# Editing a helical minibinder against MsrB

A phenylalanine on a loop of the target, the bacterial peptide methionine sulfoxide reductase MsrB, lies against all three helices of a 63-residue minibinder. All structures and binding changes described here are computed, not measured.

Target sequence: MRNWEAGEVKIFDYKSETEVTVDRIVKPEEEYGKQLPADVFRIVREQGTETPFSGKYVDHRQKGIYRCVVCGTDLFLSDAKFESGTGWPSFSQPVSPLNILEESDMSGGMVRTEVRCARCGSHLGHVFDDGPKPTGMRYCMNSAALAFEGIP

Starting binder: MHPALRELYLLAMRGGEDPEKMEAKIAEVDAEYGKMTPEDQEFFEDFKRGWRRYERRRRRRQQ

Modelled complex:
């Protein structure tokens, strides 16, 4: 995996509503391969392409929280989810900017901003500046990168 | 990825597209089906299933 080293990272914990310092998760890629279904691994560790409109969260509307499928870090609230008309679930903002990394991505013949989990470095998707007010942002996430938990 | 399929993928990424425009692009990719790899064919079949499910739900909401 790209440029990912041991260390500490500050993340926001939604349940406690506090910022906490945790260890970054650094594992050999083969351990992720044993841990994750092959299709999830291809997306989150190998930056594969999730087929548009195929993901389980594209039209998902339940109230709750979306977490990193790999490490469980809180990523997006359902309150930030909006109907973008794209083939992927879209969010206007993360639960905290601390919980994600944004990096330039020149792959695929275009310049995009990749979004990664701040704790484990897994590929989540891309962010665009064509989202709804007030943030103006569209976090376009792979369903395969997310694990949902309902909140009453 | 076959160029026509890539164009369909990019159209989906932009969002907000007119359903007729999406169906027209799907038809263009269908015309290239035999020239695609098995991997691209599978991707395209998954795309079509997902798009049609999404469209049915969208239409239901508008009724």
């Amino acid at each position: 995996m790209r440029n990912w080293e041991a260390g500490e990272v500050k993340i926001f914990d939604y349940k406690s509503e506090t910022e906490v310092t945790v260890d970054r998760i650094v594992k050999p890629e083969e351990e992720y391969g044993k841990q994750l279904p092959a299709d999830v691994f291809r997306i989150v560790r190998e930056q594969g392409t999730e087929t548009p409109f195929s993901g389980k969260y594209v039209d998902h509307r339940q109230k709750g929280i979306y977490r990193c499928v790999v490490c469980g870090t809180d990523l997006f609230l359902s309150d930030a989810k909006f109907e973008s008309g794209t083939g992927w679930p879209s969010f206007s903002q993360p639960v905290s900017p601390l919980n994600i990394l944004e990096e330039s991505d020149m792959s695929g013949g275009m310049v995009r901003t990749e979004v990664r989990c701040a704790r484990c470095g897994s590929h989540l998707g891309h962010v665009f500046d064509d989202g709804p007010k007030p943030t103006g942002m569209r976090y376009c996430m792979n369903s395969a990168a997310l694990a949902f938990e309902g909140i009453p | 990825m076959h160029p026509a399929l890539r164009e369909l993928y990019l159209l989906a990424m932009r969002g907000g597209e007119d359903p007729e425009k999406m169906e027209a692009k799907i038809a263009e990719v269908d015309a290239e089906y035999g020239k695609m790899t098995p991997e691209d064919q599978e991707f395209f079949e998954d795309f079509k299933r997902g798009w049609r499910r999404y469209e049915r739900r969208r239409r239901r909401r508008q009724q």

Each round edits the parent sequence, meaning the best design so far.

## Round 1: Y9H and R61N

Binder Y9, in helix 1, lies against target T49, P52 and W88; binder R61, in helix 3, pairs with target D59 beside the target's own R61. If Y9H and R61N are tested, they should come out behind the parent sequence. No reliable pose emerges, so the cost could lie in the smaller ring, the lost charge or both.

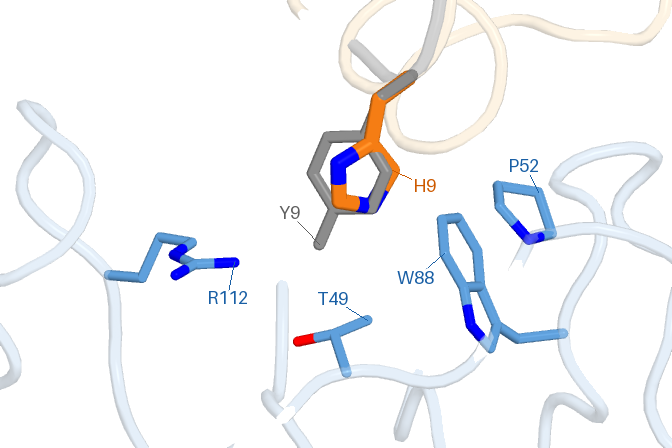
Y9H, with the old side chain gray, the new one orange, and target T49, P52, W88 and R112 blue. Each close-up shows one of several predicted models, with close polar atoms joined by dashes; the text goes by what most predictions agree on, which may be fewer bonds.

## Round 2: M13I

Binder M13, in helix 1, contacts target W88, M110, R112 and F128. When M13I is introduced, predicted binding is essentially unchanged. Isoleucine loses R112 but keeps the hydrophobic partners and a backbone hydrogen bond to target R138, which apparently suffices.

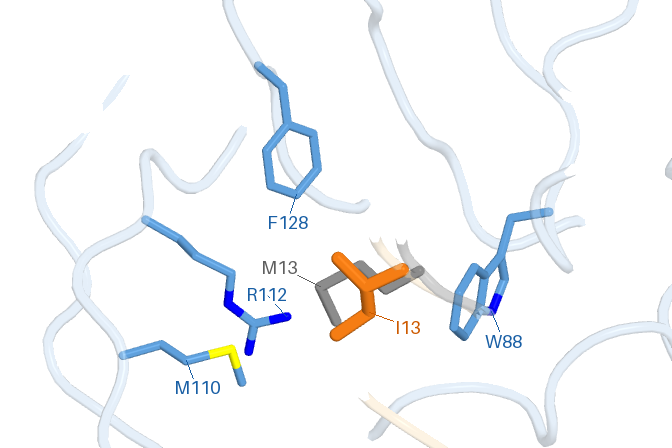
M13I beside target W88, M110, R112 and F128.

## Round 3: R6F and E17Y

Binder R6, in helix 1, hydrogen-bonds to the target G108 backbone, while loop residue E17 has no steady partner. With R6F and E17Y, predicted affinity increases, and both are carried forward.

F6 meets target M110 and Y17 meets target G85. Binder A12 gains a backbone hydrogen bond with target G87, though binder R57 loses its salt bridge to target D59. Added aromatic packing may help, but neither edit can be credited alone.

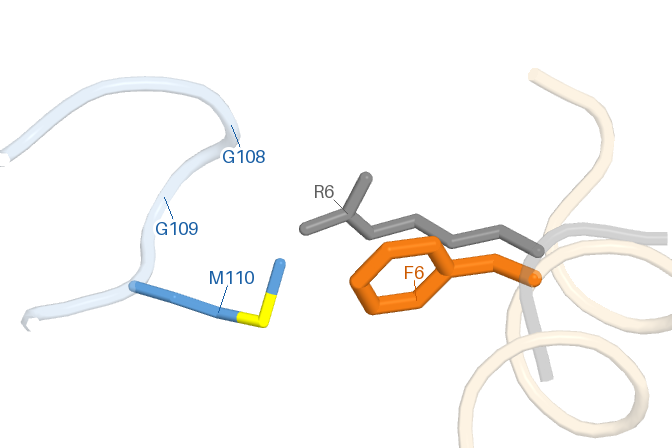
R6F beside target G108, G109 and M110.

## Round 4: A12Y and M13V

In helix 1, A12Y replaces an alanine resting on target P52 and F53, and M13V shortens a side chain touching target W88 and F128. The predicted hold is much looser, with no dependable pose. Tyrosine plausibly cannot fit where the two backbones meet, although valine may contribute.

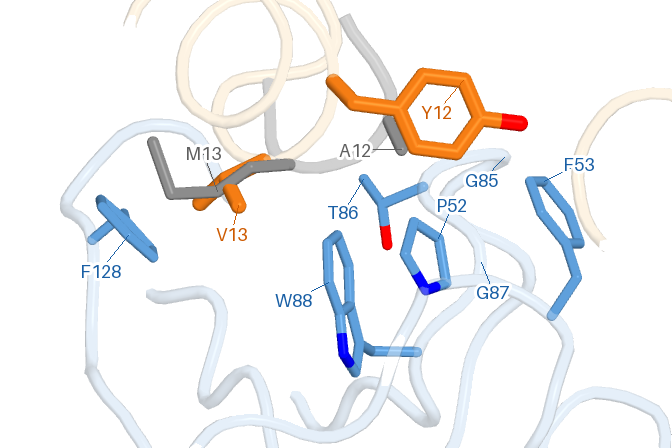
A12Y and M13V near target P52, F53, G87, W88 and F128.

## Round 5: G50K and R61F

Here G50K and R61F are examined in helix 3, where G50 grazes target F53 and binder R61 pairs with target D59. Modelled binding is greatly diminished. The binder cannot be placed with confidence; crowding by lysine and loss of the salt bridge are both possible causes.

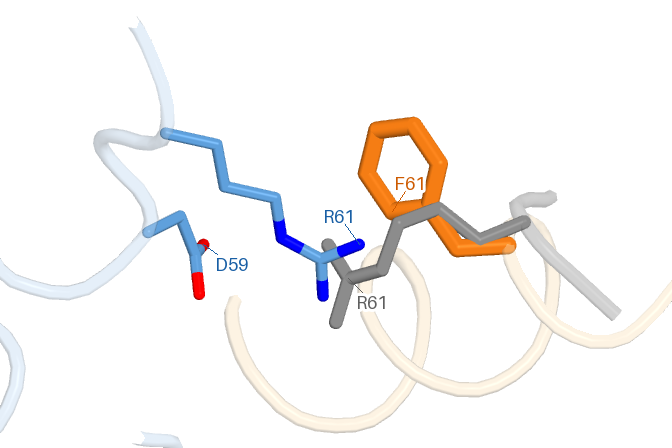
Binder R61F beside target D59 and R61.

## Round 6: G50A

G50A adds a methyl group where the binder only brushes target F53. With it in place, the design is predicted to outbind the parent sequence by a wide margin, and it is kept.

A50 nestles against target F53 and S54. Binder R57 regains its salt bridge to target D59, and binder R61 now leans on that residue too, while some contacts with target T51 and E83 lapse. Alanine probably fills a small gap and steadies the helix.

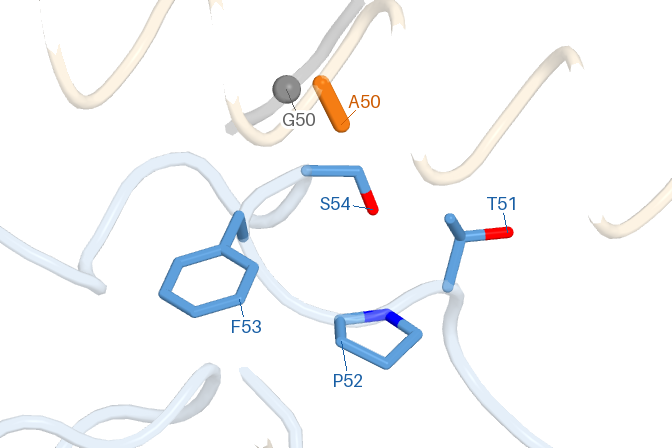
G50A beside target T51, P52, F53 and S54.

## Round 7: Y17N and M22D

Binder Y17 touches target F53 and G85, and M22, in helix 2, also covers F53. If Y17N and M22D are tested, they should come out far behind the parent sequence. The pose is uncertain, but polar groups, particularly a carboxylate, are likely poor neighbours for the phenyl ring.

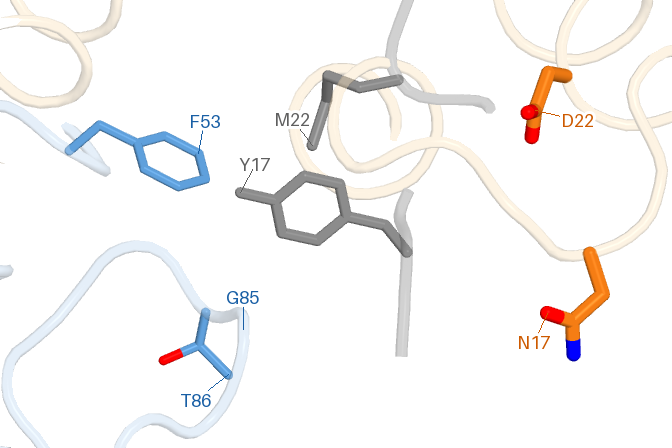
Y17N and M22D laid onto the earlier design's pose, with target F53, G85 and T86.

## Round 8: R57Y

Binder R57, in helix 3, forms a salt bridge with target D59. When R57Y is introduced, computed binding is weakened. Tyrosine still touches D59 but cannot complement its charge, the likely cause, and binder R61 stops leaning on D59.

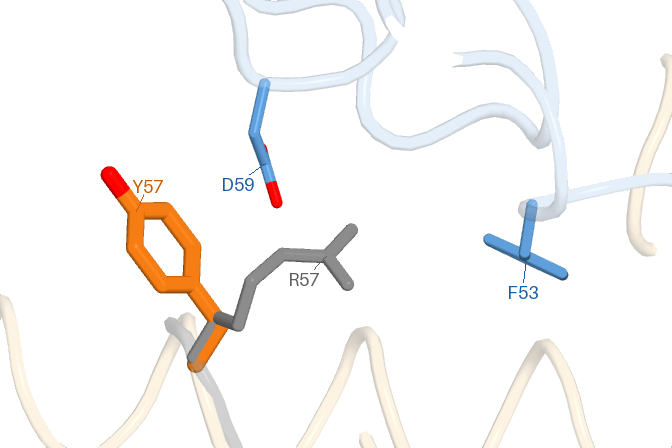
R57Y beside target F53 and D59.

## Round 9: F6R and Y17T

Binder F6 rests on target M110, and Y17 on target F53 and G85. With F6R and Y17T, affinity is expected to stay put, and the parent sequence stands. R6 hydrogen-bonds to the backbone of target G108 and G109, while T17 keeps tyrosine's partners and adds a backbone bond with G85. These polar contacts may offset the lost aromatic surface.

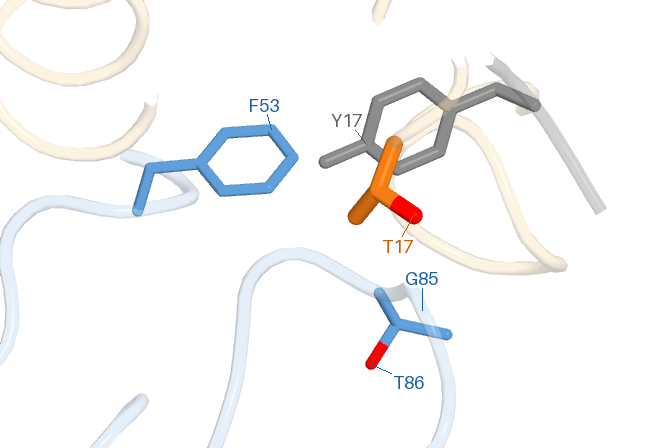
Y17T with target F53, G85 and T86, the old binder laid onto the new pose.

## Round 10: M13D

M13D puts a short acid where methionine touches target W88, M110 and F128 and bonds through its backbone to target R138. The predicted hold is looser. Only the W88 contact survives, suggesting that aspartate brings charge into a hydrophobic patch without reaching a partner.

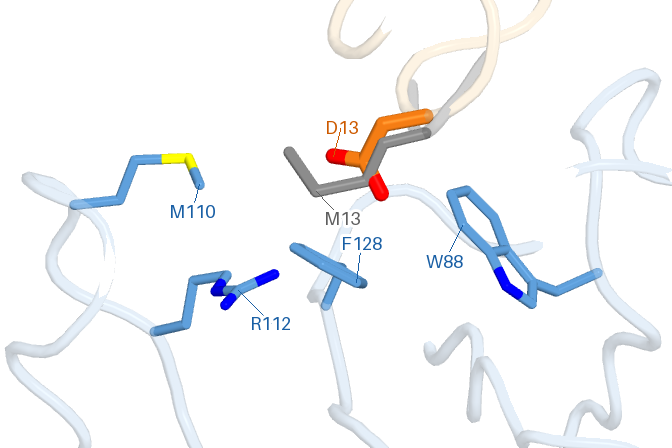
M13D beside target W88, M110, R112 and F128.

## Round 11: M13E

Here M13E is examined, replacing the same methionine against target W88, M110 and F128. Modelled binding is enhanced, and the edit is kept.

Glutamate gives up M110 but retains W88, F128 and the backbone bond to target R138, and forms a salt bridge with target R112. One methylene longer than aspartate, it seems able both to pack and to reach a charge that methionine and isoleucine cannot pair with.

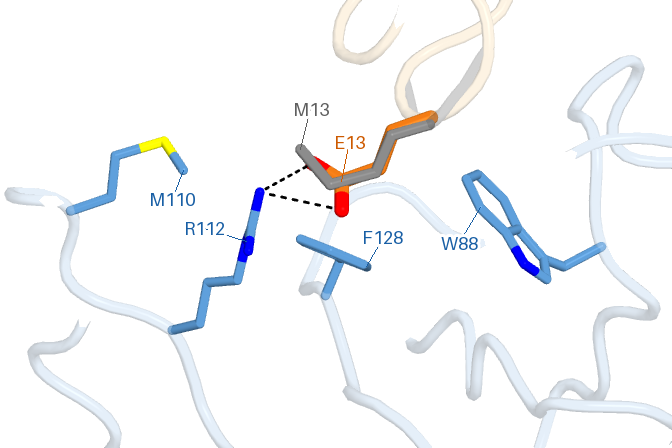
M13E beside target W88, M110, R112 and F128.

## Round 12: Y54T and R57G

In helix 3, binder Y54 spans target F53, V58 and D59, and R57 pairs with D59. With Y54T and R57G in place, the binder is predicted to underperform the parent sequence badly. Threonine reaches only F53 and glycine has no lasting contact. Lost packing, lost charge and a more flexible helix may all contribute.

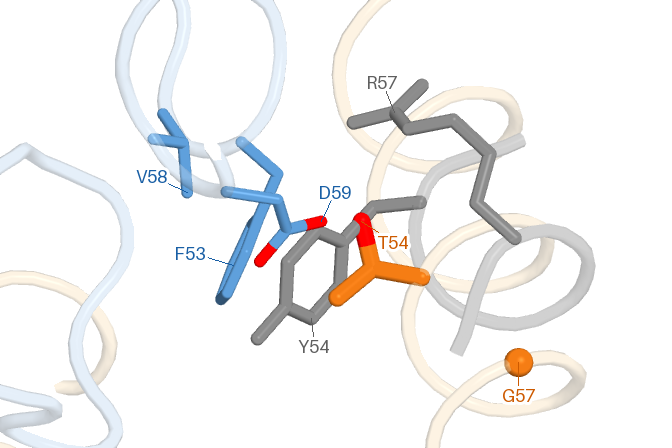
Y54T and R57G beside target F53, V58 and D59.

## Round 13: A12E and Y17R

Binder A12 sits against target P52, F53 and G87, while Y17 touches F53 and hydrogen-bonds to target G85. If A12E and Y17R are tested, they should come out far behind the parent sequence. No trustworthy pose results. As in round 4, position 12 may be overfilled, though it again changes alongside another residue.

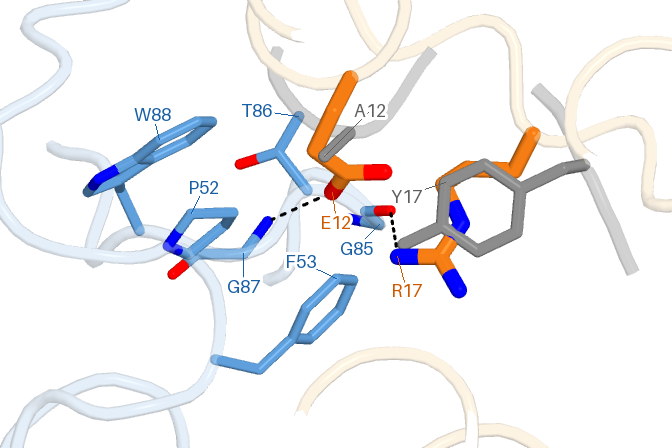
A12E and Y17R near target P52, F53, G85, G87 and W88.

## Round 14: G15S and R61K

Binder loop residue G15 skims target G85 and T86, and binder R61 pairs with target D59. When G15S and R61K are introduced, predicted binding is greatly weakened.

S15 bonds to the target S84 backbone and touches target R138, but K61 finds no stable partner, and binder F6 slides from target M110 to G108. Lysine may be a poor stand-in for arginine, or serine may distort the loop.

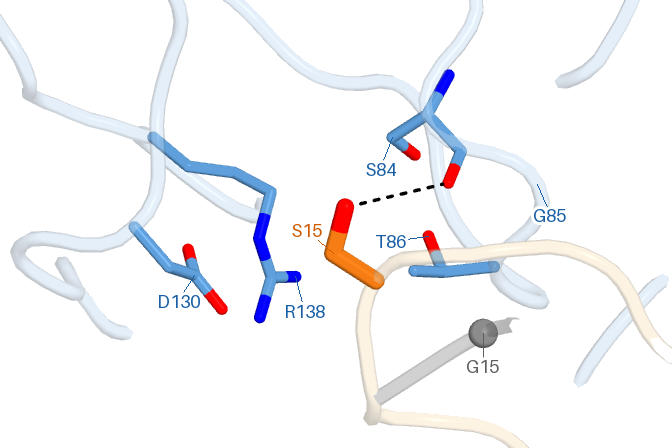
G15S near target S84, G85, T86, D130 and R138.

## Round 15: L10M

Binder L10, in helix 1, lies against target M110. With L10M, affinity is expected to stay put, so leucine remains. Methionine makes the same contact, suggesting that either hydrophobic side chain serves.

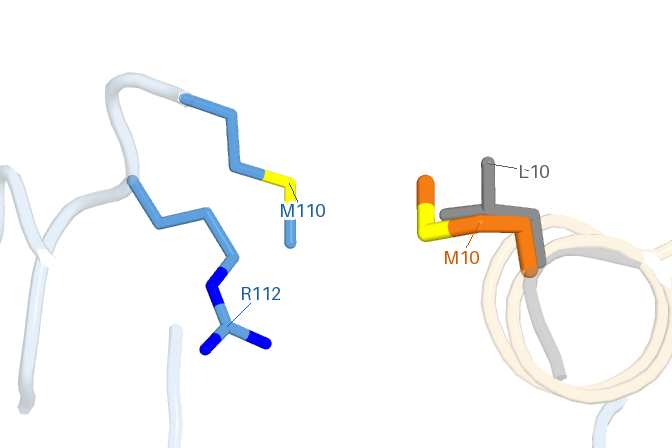
L10M beside target M110 and R112.

## Round 16: Y9F and R57E

Y9F removes the hydroxyl from a ring touching target P52 and W88, and R57E reverses the charge paired with target D59. The computed hold is looser. F9 keeps its partners and adds target T49, whereas E57 disengages. Repulsion from D59 is the likelier cause, although the edits are not separated.

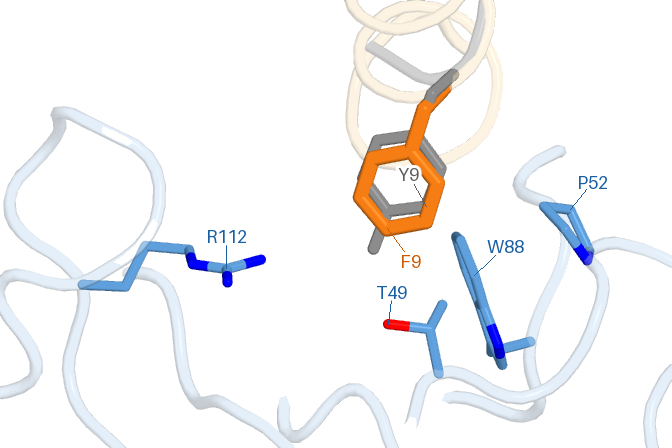
Y9F beside target T49, P52, W88 and R112.

## Round 17: A50V and R57L

Here A50V and R57L are examined, altering the alanine against target F53 and S54 and the arginine paired with target D59. Modelled binding is sharply diminished.

V50 additionally touches target T51, and L57 has no steady partner. Across the interface, binder F6 and Y9 lose target M110 and W88, respectively. Valine's bulk may shift the binder, compounding the missing salt bridge.

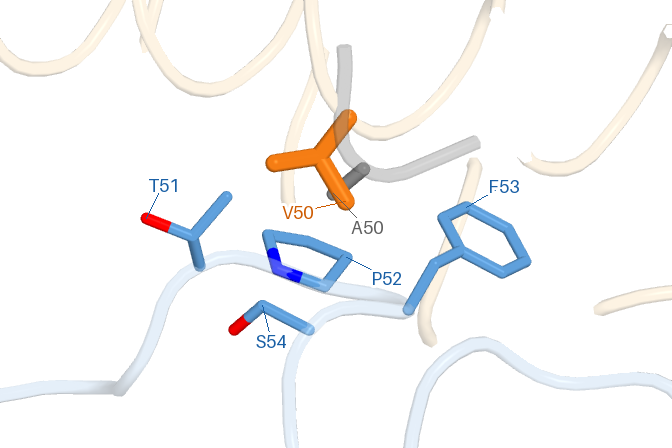
A50V beside target T51, P52, F53 and S54.

## Round 18: F47I and R58M

In helix 3, binder F47 covers target P52 and F53, while R58 makes no persistent contact. With F47I and R58M in place, the binder is predicted to outbind the parent sequence, and both are kept.

I47 touches only P52, and M58 reaches target D59. Binder R61 packs less against D59 but gains a salt bridge with target E83, and binder Y17 loses its bond to target G85. The gain may reflect a better-seated helix end, with neither edit isolated.

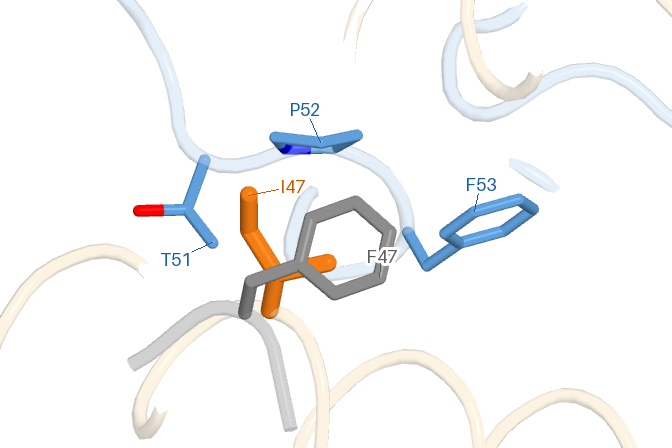
F47I beside target T51, P52 and F53.

## What the target wants from a binder

The best design carries R6F, M13E, E17Y, F47I, G50A and R58M. It is predicted to bind far better than the start, with a confidently modelled interface.

Final binder: MHPALFELYLLAERGGYDPEKMEAKIAEVDAEYGKMTPEDQEFFEDIKRAWRRYERRMRRRQQ

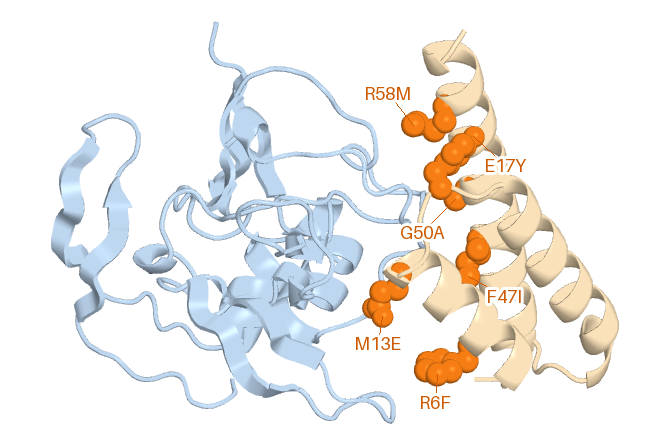
The final complex, with the target pale blue, the binder pale orange and side chains that differ from the start as orange spheres.

The predictions favor a hydrophobic cradle around target P52 and F53, built from binder Y9, A12, M22, F43, I47, A50, W51 and Y54. Alanine beats glycine at position 50 by a wide margin. Larger residues at 12 or 50, and aspartate at 22, look best avoided, although each appears only in paired edits.

Along helix 1, they favor glutamate at 13, long enough to lie on target W88 and F128 while pairing with target R112; the shorter aspartate does worse than methionine. Binder position 10 accepts leucine or methionine against target M110, and positions 6 and 17 tolerate a joint exchange of aromatics for arginine and threonine.

At the end of helix 3, they favor arginines at binder 57 and 61, facing the acidic patch of target D59 and E83. Every variant replacing either is predicted to bind more weakly, though only position 57 is tested alone.